The target is the growth inhibitor PemK from Sphingomonadaceae, or possibly one domain of it. The site lies across two helical stretches and the neighbouring strand and loop residues, and the binder is an antibody Fv.

Target sequence: MADTHFPAVGEIINYVFLFHHEAQHRDEGVKERPCVVVAVDAAKRQVIVAPLTTKGERYPNTLPVPSVVAKGASLSGATAVVLDDLNIFTWLGYDVRPLHDTDSVYIGRFPPGFTASIMQKLLAGRPTNRD

Starting design: VH: QITLKESGPTLVKPTQTLTLTCTFSGFSLSMSGVLVSWIRQPPGKALEWLASIDSDDDKDNNPSLKSRLTVTKDTSKNQVVLTMTNMDPVDTATYYCARSGPNPDAFGVFAIWGQGTLVTVSS VL: DIQMTQSPSSLSTSVGDRVTITCRASQDIYGALAWYQQKPGKAPKLLIYAADRLQSGVASRFSGSGSGTDFTFTISSLQPEDVATYFCQQNFDFPLTFGQGTKLEIK

Structure prediction before any mutation:
Amino acid sequence: MADTHFPAVGEIINYVFLFHHEAQHRDEGVKERPCVVVAVDAAKRQVIVAPLTTKGERYPNTLPVPSVVAKGASLSGATAVVLDDLNIFTWLGYDVRPLHDTDSVYIGRFPPGFTASIMQKLLAGRPTNRD
Amino acid sequence: QITLKESGPTLVKPTQTLTLTCTFSGFSLSMSGVLVSWIRQPPGKALEWLASIDSDDDKDNNPSLKSRLTVTKDTSKNQVVLTMTNMDPVDTATYYCARSGPNPDAFGVFAIWGQGTLVTVSS
Amino acid sequence: DIQMTQSPSSLSTSVGDRVTITCRASQDIYGALAWYQQKPGKAPKLLIYAADRLQSGVASRFSGSGSGTDFTFTISSLQPEDVATYFCQQNFDFPLTFGQGTKLEIK
Repeated sequence: MADTHFPAVGEIINYVFLFHHEAQHRDEGVKERPCVVVAVDAAKRQVIVAPLTTKGERYPNTLPVPSVVAKGASLSGATAVVLDDLNIFTWLGYDVRPLHDTDSVYIGRFPPGFTASIMQKLLAGRPTNRD
Repeated sequence: QITLKESGPTLVKPTQTLTLTCTFSGFSLSMSGVLVSWIRQPPGKALEWLASIDSDDDKDNNPSLKSRLTVTKDTSKNQVVLTMTNMDPVDTATYYCARSGPNPDAFGVFAIWGQGTLVTVSS
Repeated sequence: DIQMTQSPSSLSTSVGDRVTITCRASQDIYGALAWYQQKPGKAPKLLIYAADRLQSGVASRFSGSGSGTDFTFTISSLQPEDVATYFCQQNFDFPLTFGQGTKLEIK
């Protein structure tokens, strides 16, 4: 039975993210990746996520995840948050995917102070709609 | 009830290798989000983190101690073992094992400590 | 490595007084800060985590605040049993590091 409860801000889900540059050419993302929930609207069941990457040097605007924070969230110590690209969707959504070795869609959670800093540093304008 | 207890020698000669065992009960190191760490405190001085091991056998060592530290686990015995080579009188300290997790908002913060064991390094 | 600088190094005050201890991190640690109490011959006891969250079973006279690099630990009304050394710890980046401590005494 998959754990698919409605997420809280700071939780990290396994999600097929579509970057805005990809959205010019395709309707679907390339692969599953960890994505952090940065905003929710529980009444509308809407979720906004930012993608995580281990290739932070390939993106112009990232926030590196410190080693203790990453380990506590079950992520690589080389993880960064991409700050200038967001997806919005209605929960649960087609792109939310269970992990291979569990029935959960949840990877982990960032602590509240780091989560707040992500939200303050976001640079993205309008999120890409995945509905 | 969660408990941790340090065991090993209390007196070590310079250059010898120290082996300390942390025996715990009330949890499994295979439980996600749990971190067991070794932390020492020289008499009258600050705490110093030494090494950690988690449920995925992922280890972190204090870089100031170079390769002197080895941490291993035996999940079947509920034990974590610290090995520290080339002991010196400056390594005289109380050695603690401590547990962090599984609360992700407090990962790397230690709510549960052993009583500590004083290790004296002297000729 | 993130250095944690505590002040004052020692403090003597009266029962019932408000006690304030500060901790400064050498970089932004985004609230990843804990406060411990340690009495002689005992293991540390966790009081506060995530800068301002009270650990279960800890008296409500203890509190924490702060963000960025500057953090404050407060005892609202000092009790005789609060005589101890208090220290902060960052849990943001390895290596984990601790403040040098503040020895609290009653005058």

Every structure and outcome here comes from computation, and none was measured in a lab. Numbering is sequential along each chain and follows no antibody scheme. Binder residues are marked VH or VL, and unmarked residues belong to the target.

At the start, VH Asp54, VH Asp58 and VH Asp60 in CDR-H2 form salt bridges with Lys71. CDR-H3 reaches from Val68 across to Arg109, CDR-L3 lies along Pro66 to Val69, and VL Tyr30 rests on the helix around Phe114.

Round 1 pairs VH Pro104Asn with VL Asn91Thr. The proline grazes Gly72, Arg109 and Pro111, while the original asparagine grazes Val68. The result is a predicted looser binder than the starting design, which stays the running best. Only a faint contact between VH Asn104 and Gly108 is added, so the contacts don't explain the drop.

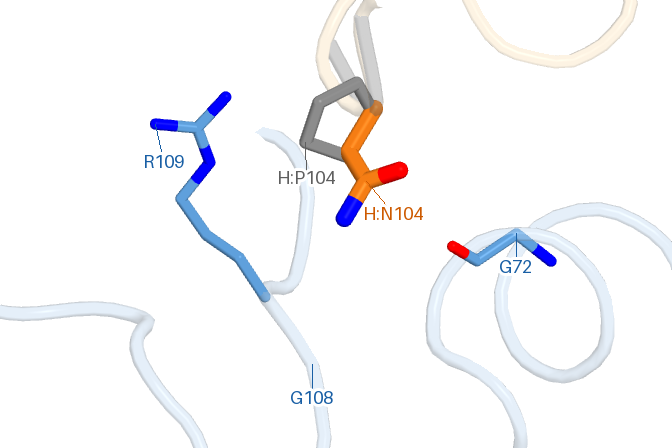
VH Pro104Asn near Gly72, Gly108 and Arg109, with the old side chain gray, the new one orange and target residues blue. Dashes in these pictures mark polar contacts in a single prediction; a bond that most other predictions lack is treated as absent in the text.

Round 2 makes VH Pro102Thr and VL Ala32Gln, at CDR-H3 and CDR-L1 positions with no lasting target contact. Here the mutations raise predicted binding, and both are carried forward. The glutamine reaches Pro111, while the threonine remains uninvolved. The longer side chain may fill a gap, but losing a proline could also reshape CDR-H3. Some contacts disappear, including the VH Asp54 salt bridge.

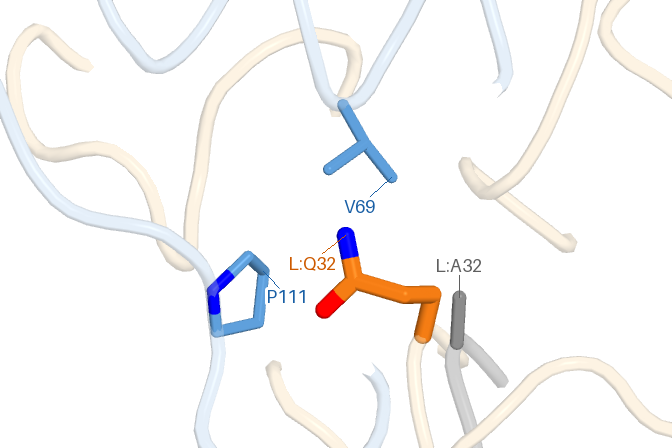
VL Ala32Gln beside Val69 and Pro111.

Round 3 tries VH Pro104Trp and VH Asp105Leu. The proline now leans on Arg109, and the aspartate pairs with its charge. This variant roughly keeps its predicted affinity and, as with any tie, is not carried forward. The tryptophan covers Arg109 through Pro112, and the leucine meets Pro111 and Pro112. Nonpolar contact plausibly compensates for the lost salt bridge.

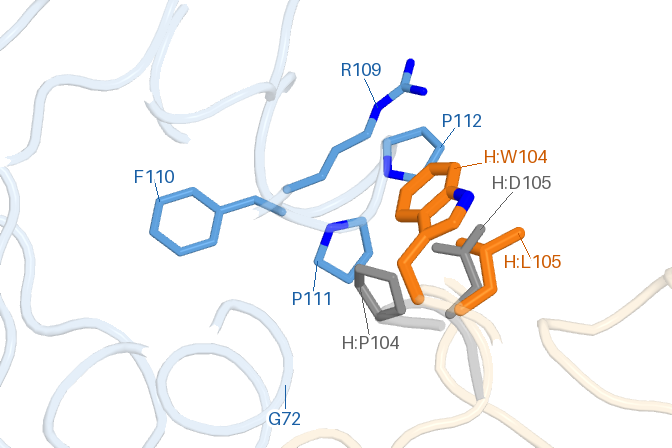
VH Pro104Trp and VH Asp105Leu near Arg109, Phe110, Pro111 and Pro112.

Round 4 evaluates VL Asn91Phe, where the asparagine only brushes Val68. The binder is modelled as about as tight as the running best. The ring gets no better hold on Val68, suggesting that this position is poorly placed to add contact.

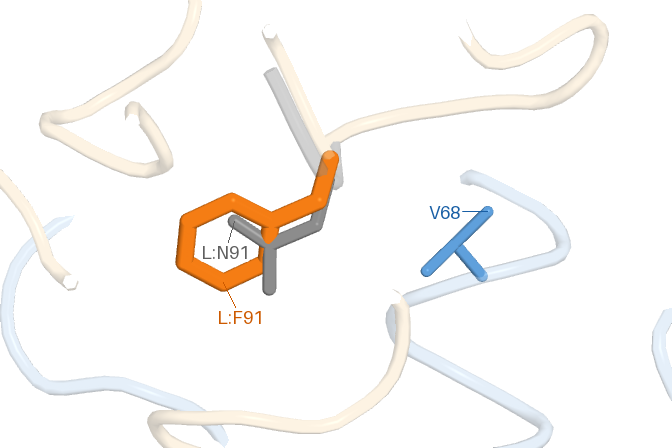
VL Asn91Phe beside Val68.

Round 5 makes VL Phe94Asp, removing a ring that rests on Ser67 and Val68. Here predicted binding holds steady. The aspartate hydrogen-bonds to Ser67 and forms a salt bridge with Lys71, while VL Leu96 takes up contact with Val68. It looks like an even trade of packing for polar interactions.

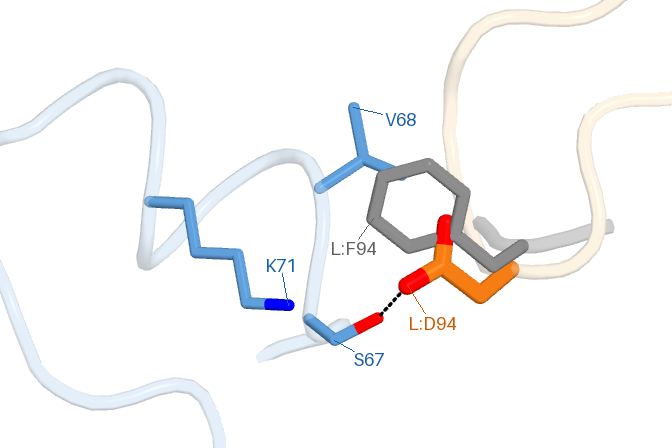
VL Phe94Asp with Ser67, Val68 and Lys71.

Round 6 tries VH Lys59Arg, at a CDR-H2 lysine that just reaches Lys71. The variant's computed affinity is about unchanged. The arginine finds no stable partner on the target, so the position is probably peripheral.

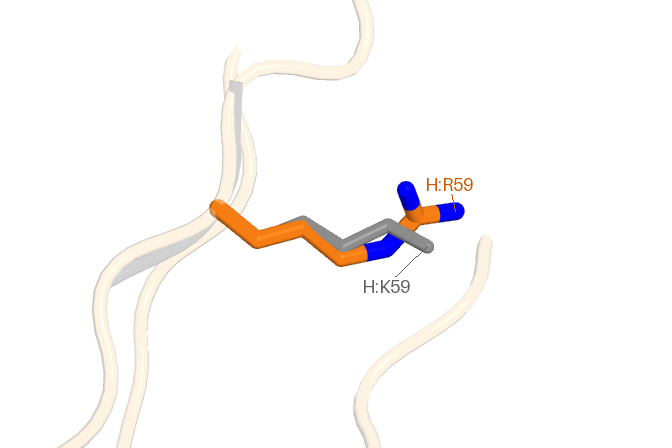
A close-up of VH Lys59Arg.

Round 7 combines VL Tyr30Arg and VL Phe94Lys. The tyrosine lies against Gly113, Phe114 and Ser117, and the phenylalanine against Ser67 and Val68. The resulting binder is predicted to be looser than the running best. The arginine hydrogen-bonds to Ser117 and the Gly113 backbone but leaves Phe114. The lysine holds Ser67 but leaves Val68. Lost aromatic packing may be responsible, as may a positive charge near Lys71.

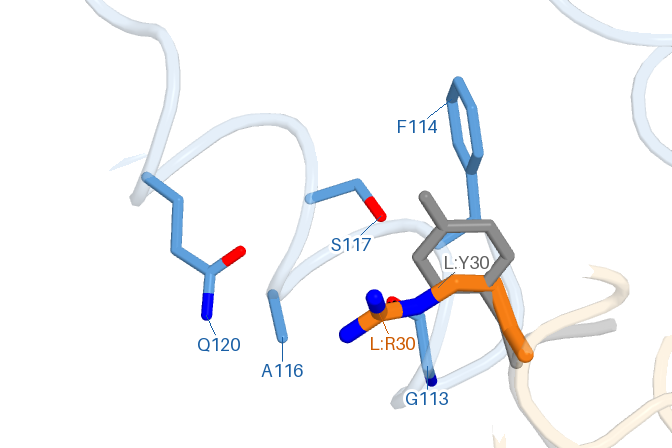
VL Tyr30Arg near Gly113, Phe114 and Ser117.

Round 8 makes VH Phe107Val and VL Asp93Met. The phenylalanine covers Val68, Lys71 and Gly72, while the aspartate sits against Pro66 and hydrogen-bonds to Ser67. Here the pair keeps modelled binding steady. Valine touches the same residues, and methionine keeps Pro66 but loses Ser67. The return of the VH Asp54 salt bridge and of a backbone hydrogen bond between VL Phe92 and Val68 may offset that loss.

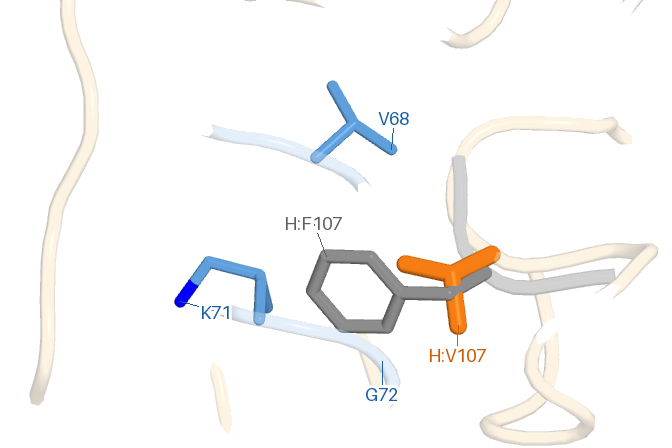
VH Phe107Val with Val68, Lys71 and Gly72.

Round 9 replaces the same residues through VH Phe107Tyr and VL Asp93Tyr. The variant keeps about the same predicted affinity. VH Tyr107 covers the phenylalanine's patch, and VL Tyr93 lies on Pro66 and Ser67 without the aspartate's hydrogen bonds. Both positions seem tolerant while packing persists.

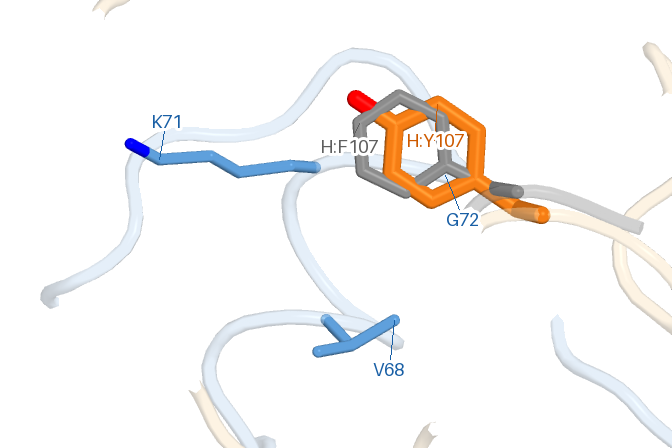
VH Phe107Tyr with Val68, Lys71 and Gly72.

Round 10 pairs VH Gly33Arg with VL Asp93Asn. The CDR-H1 glycine makes no consistent contact, and the aspartate holds Pro66 and Ser67. The result is a predicted tighter binder, which becomes the running best. The arginine hydrogen-bonds to the backbones of Gly72 and Ile107, and the asparagine keeps the aspartate's contacts without its charge. VH Asp54 regains Lys71, and the CDR-L3 backbone bonds to Ser67 and Val68 again. Either the arginine's reach or the neutral amide could explain the gain.

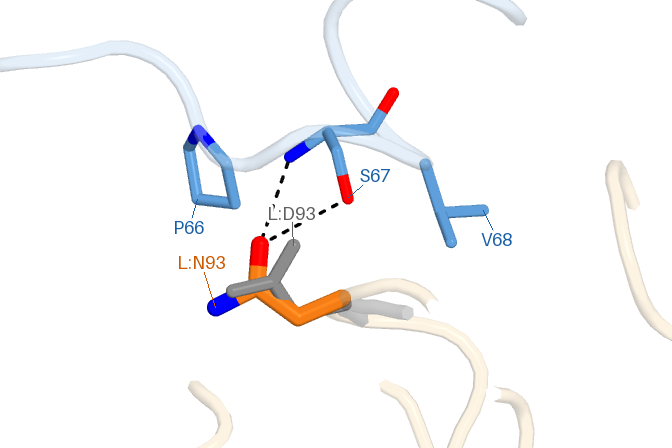
VL Asp93Asn beside Pro66, Ser67 and Val68.

Round 11 tries VH Phe107His and VL Phe92Leu. The VH ring covers Val68, Lys71 and Gly72, while VL Phe92 touches Pro66 and bonds to Val68 through the backbone. Here computed binding stays about level. Histidine loses Val68, leucine preserves its position's contacts, and VL Tyr30 picks up Phe114. An aromatic ring therefore seems unnecessary at VL 92.

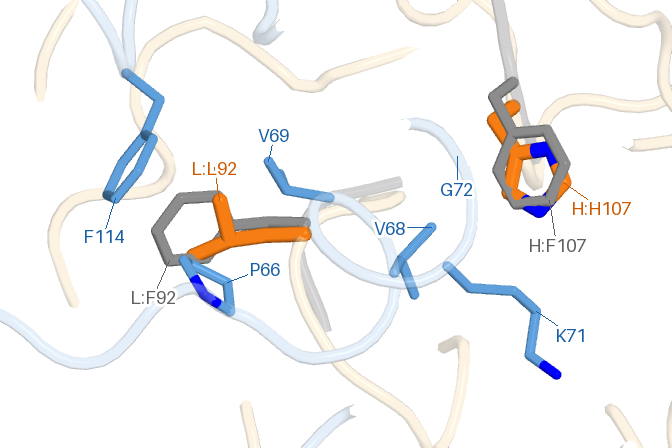
VL Phe92Leu and VH Phe107His near Pro66, Val68, Lys71 and Gly72.

Round 12 makes VH Pro104Gln and VL Phe92Trp, replacing residues that rest on Arg109 and Pro66, respectively. This variant loses predicted affinity. Yet the glutamine adds a hydrogen bond to the Arg109 backbone, and the tryptophan adds Val69 and Phe114. The contacts don't account for the loss, though crowding by the indole or a floppier CDR-H3 might.

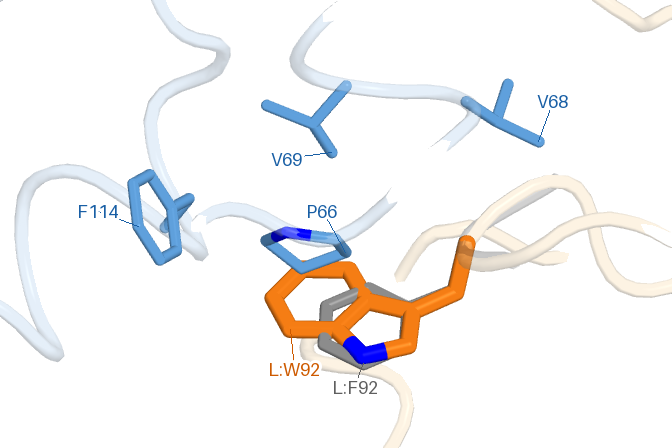
VL Phe92Trp with Pro66, Val68, Val69 and Phe114.

Round 13 combines VH Arg33Lys and VH Pro104Ile. The arginine bonds to Gly72 and Ile107, and the proline touches Arg109. The binder is expected to be about as tight as the running best. Lysine merely rests on Gly72, isoleucine touches Gly72 and Arg109, and VH Asp105 loses its salt bridge. Added packing may balance the lost polar contacts.

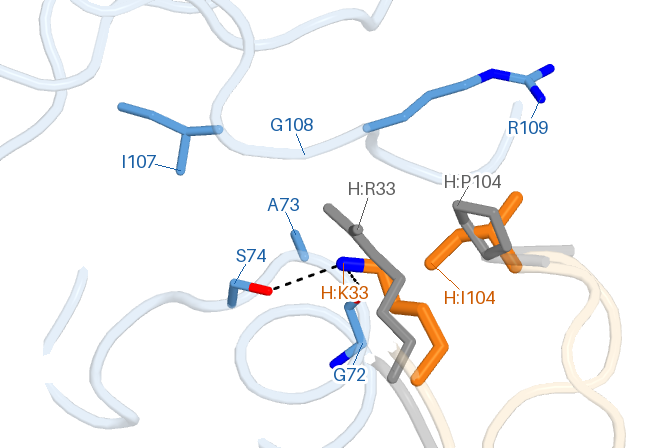
VH Arg33Lys and VH Pro104Ile near Gly72, Ile107 and Arg109.

Round 14 tries VH Leu35Glu with VL Phe92Trp. The leucine lies against Lys71 and the phenylalanine against Pro66. Here the mutations lower predicted binding. The glutamate forms a salt bridge with Lys71 while VH Asp58 loses its own, and the tryptophan again adds Val69 and Phe114. The bulky indole is a suspect, given round 12, but so is another acid in an already acidic cluster.

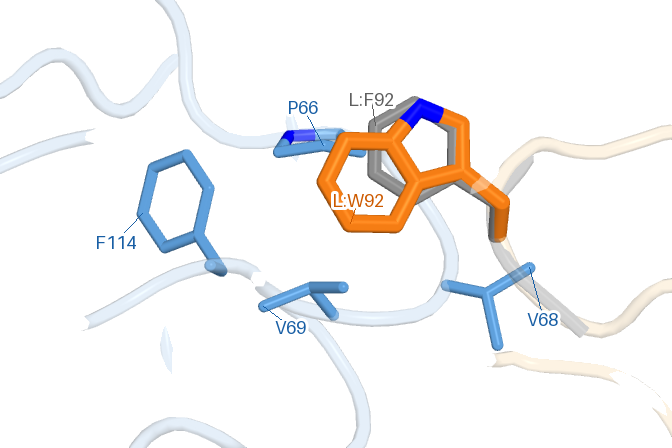
VL Phe92Trp among Pro66, Val68, Val69 and Phe114.

Round 15 makes VL Asn93Ser alone. The asparagine touches Pro66 and hydrogen-bonds to the side chain and backbone of Ser67. The variant loses modelled affinity. Serine keeps only the bond to the Ser67 side chain. Methionine and tyrosine were tolerated without those hydrogen bonds, albeit in paired mutations, so losing Pro66 is the likelier cause.

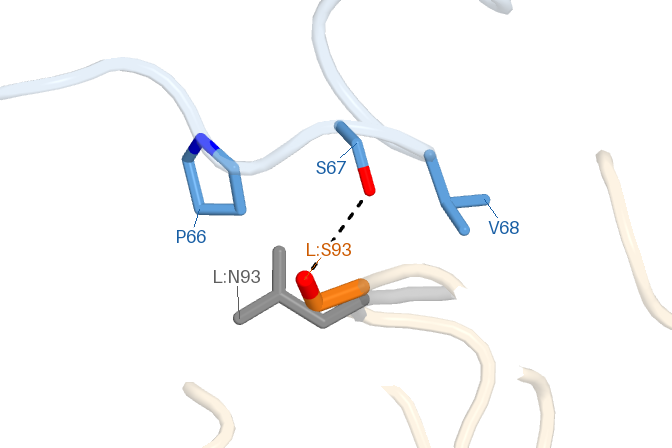
VL Asn93Ser beside Pro66, Ser67 and Val68.

Round 16 evaluates VH Asp60Glu, lengthening an acid that pairs with Lys71. The result is predicted to bind about as tightly as the running best. The glutamate touches Lys71 without a salt bridge, and the neighbouring aspartates probably suffice to satisfy the charge.

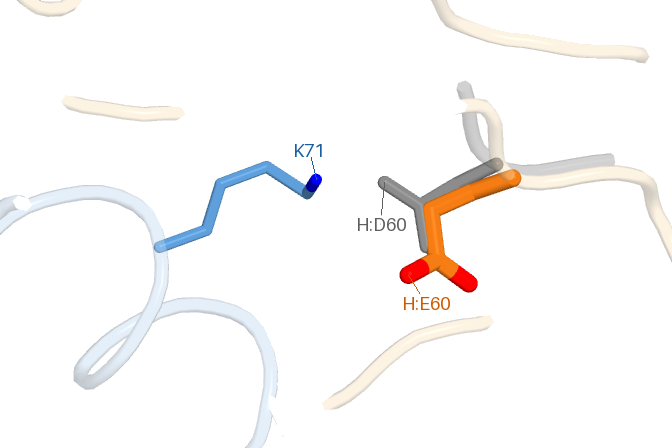
VH Asp60Glu beside Lys71.

Round 17 makes VL Phe92Ala, where the ring leans on Pro66 and the backbone bonds to Val68. Here the mutation raises predicted binding and is kept. The alanine's backbone hydrogen-bonds to the backbones of both Val68 and Val69. VL Tyr30 trades Gly113 for Pro66 and Phe114, and VL Gln32 gains Val69. Removing the ring apparently lets the VL loops settle closer, which also fits the results with tryptophan.

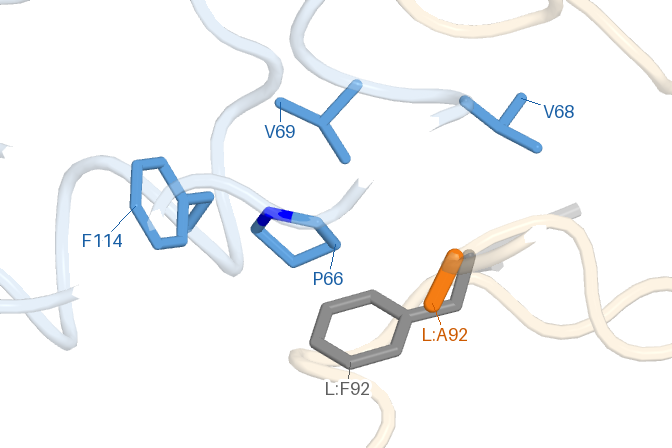
VL Phe92Ala with Pro66, Val68, Val69 and Phe114.

The best design overall carries VH Gly33Arg, VH Pro102Thr, VL Ala32Gln, VL Phe92Ala and VL Asp93Asn. It is predicted to bind far better than the start, and its interface is modelled with confidence.

Final design: VH: QITLKESGPTLVKPTQTLTLTCTFSGFSLSMSRVLVSWIRQPPGKALEWLASIDSDDDKDNNPSLKSRLTVTKDTSKNQVVLTMTNMDPVDTATYYCARSGTNPDAFGVFAIWGQGTLVTVSS VL: DIQMTQSPSSLSTSVGDRVTITCRASQDIYGQLAWYQQKPGKAPKLLIYAADRLQSGVASRFSGSGSGTDFTFTISSLQPEDVATYFCQQNANFPLTFGQGTKLEIK

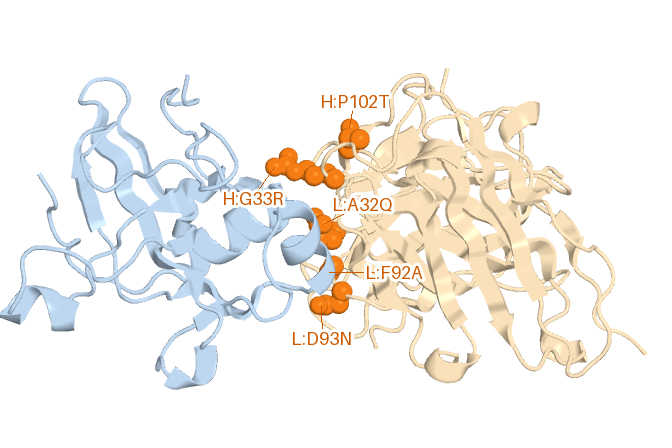
The whole final complex, with the target pale blue, the binder pale orange and the mutated side chains as orange spheres.

Against this target, the predictions favor a close backbone fit along Ser67 to Val69. That means a small residue at VL 92, the only improvement traced to a single mutation, and a side chain at VL 93 that reaches Pro66, such as asparagine. They also favor VL Gln32 and VH Arg33, although each arrived with a partner, and the arginine's bonds are not among the final design's main contacts.

The rest of the modelled interface relies on VL Tyr30 against Pro66 and Phe114, the CDR-H2 aspartates around Lys71, and CDR-H3 against Arg109 and Pro112. VH 107 accepts varied side chains that cover Lys71 and Gly72, and VL 94 accepts phenylalanine or aspartate.

The predictions disfavor serine at VL 93. On the weaker evidence of paired mutations, they also disfavor tryptophan at VL 92, amide side chains at VH 104, glutamate at VH 35, and positive charges replacing the aromatics at VL 30 and VL 94.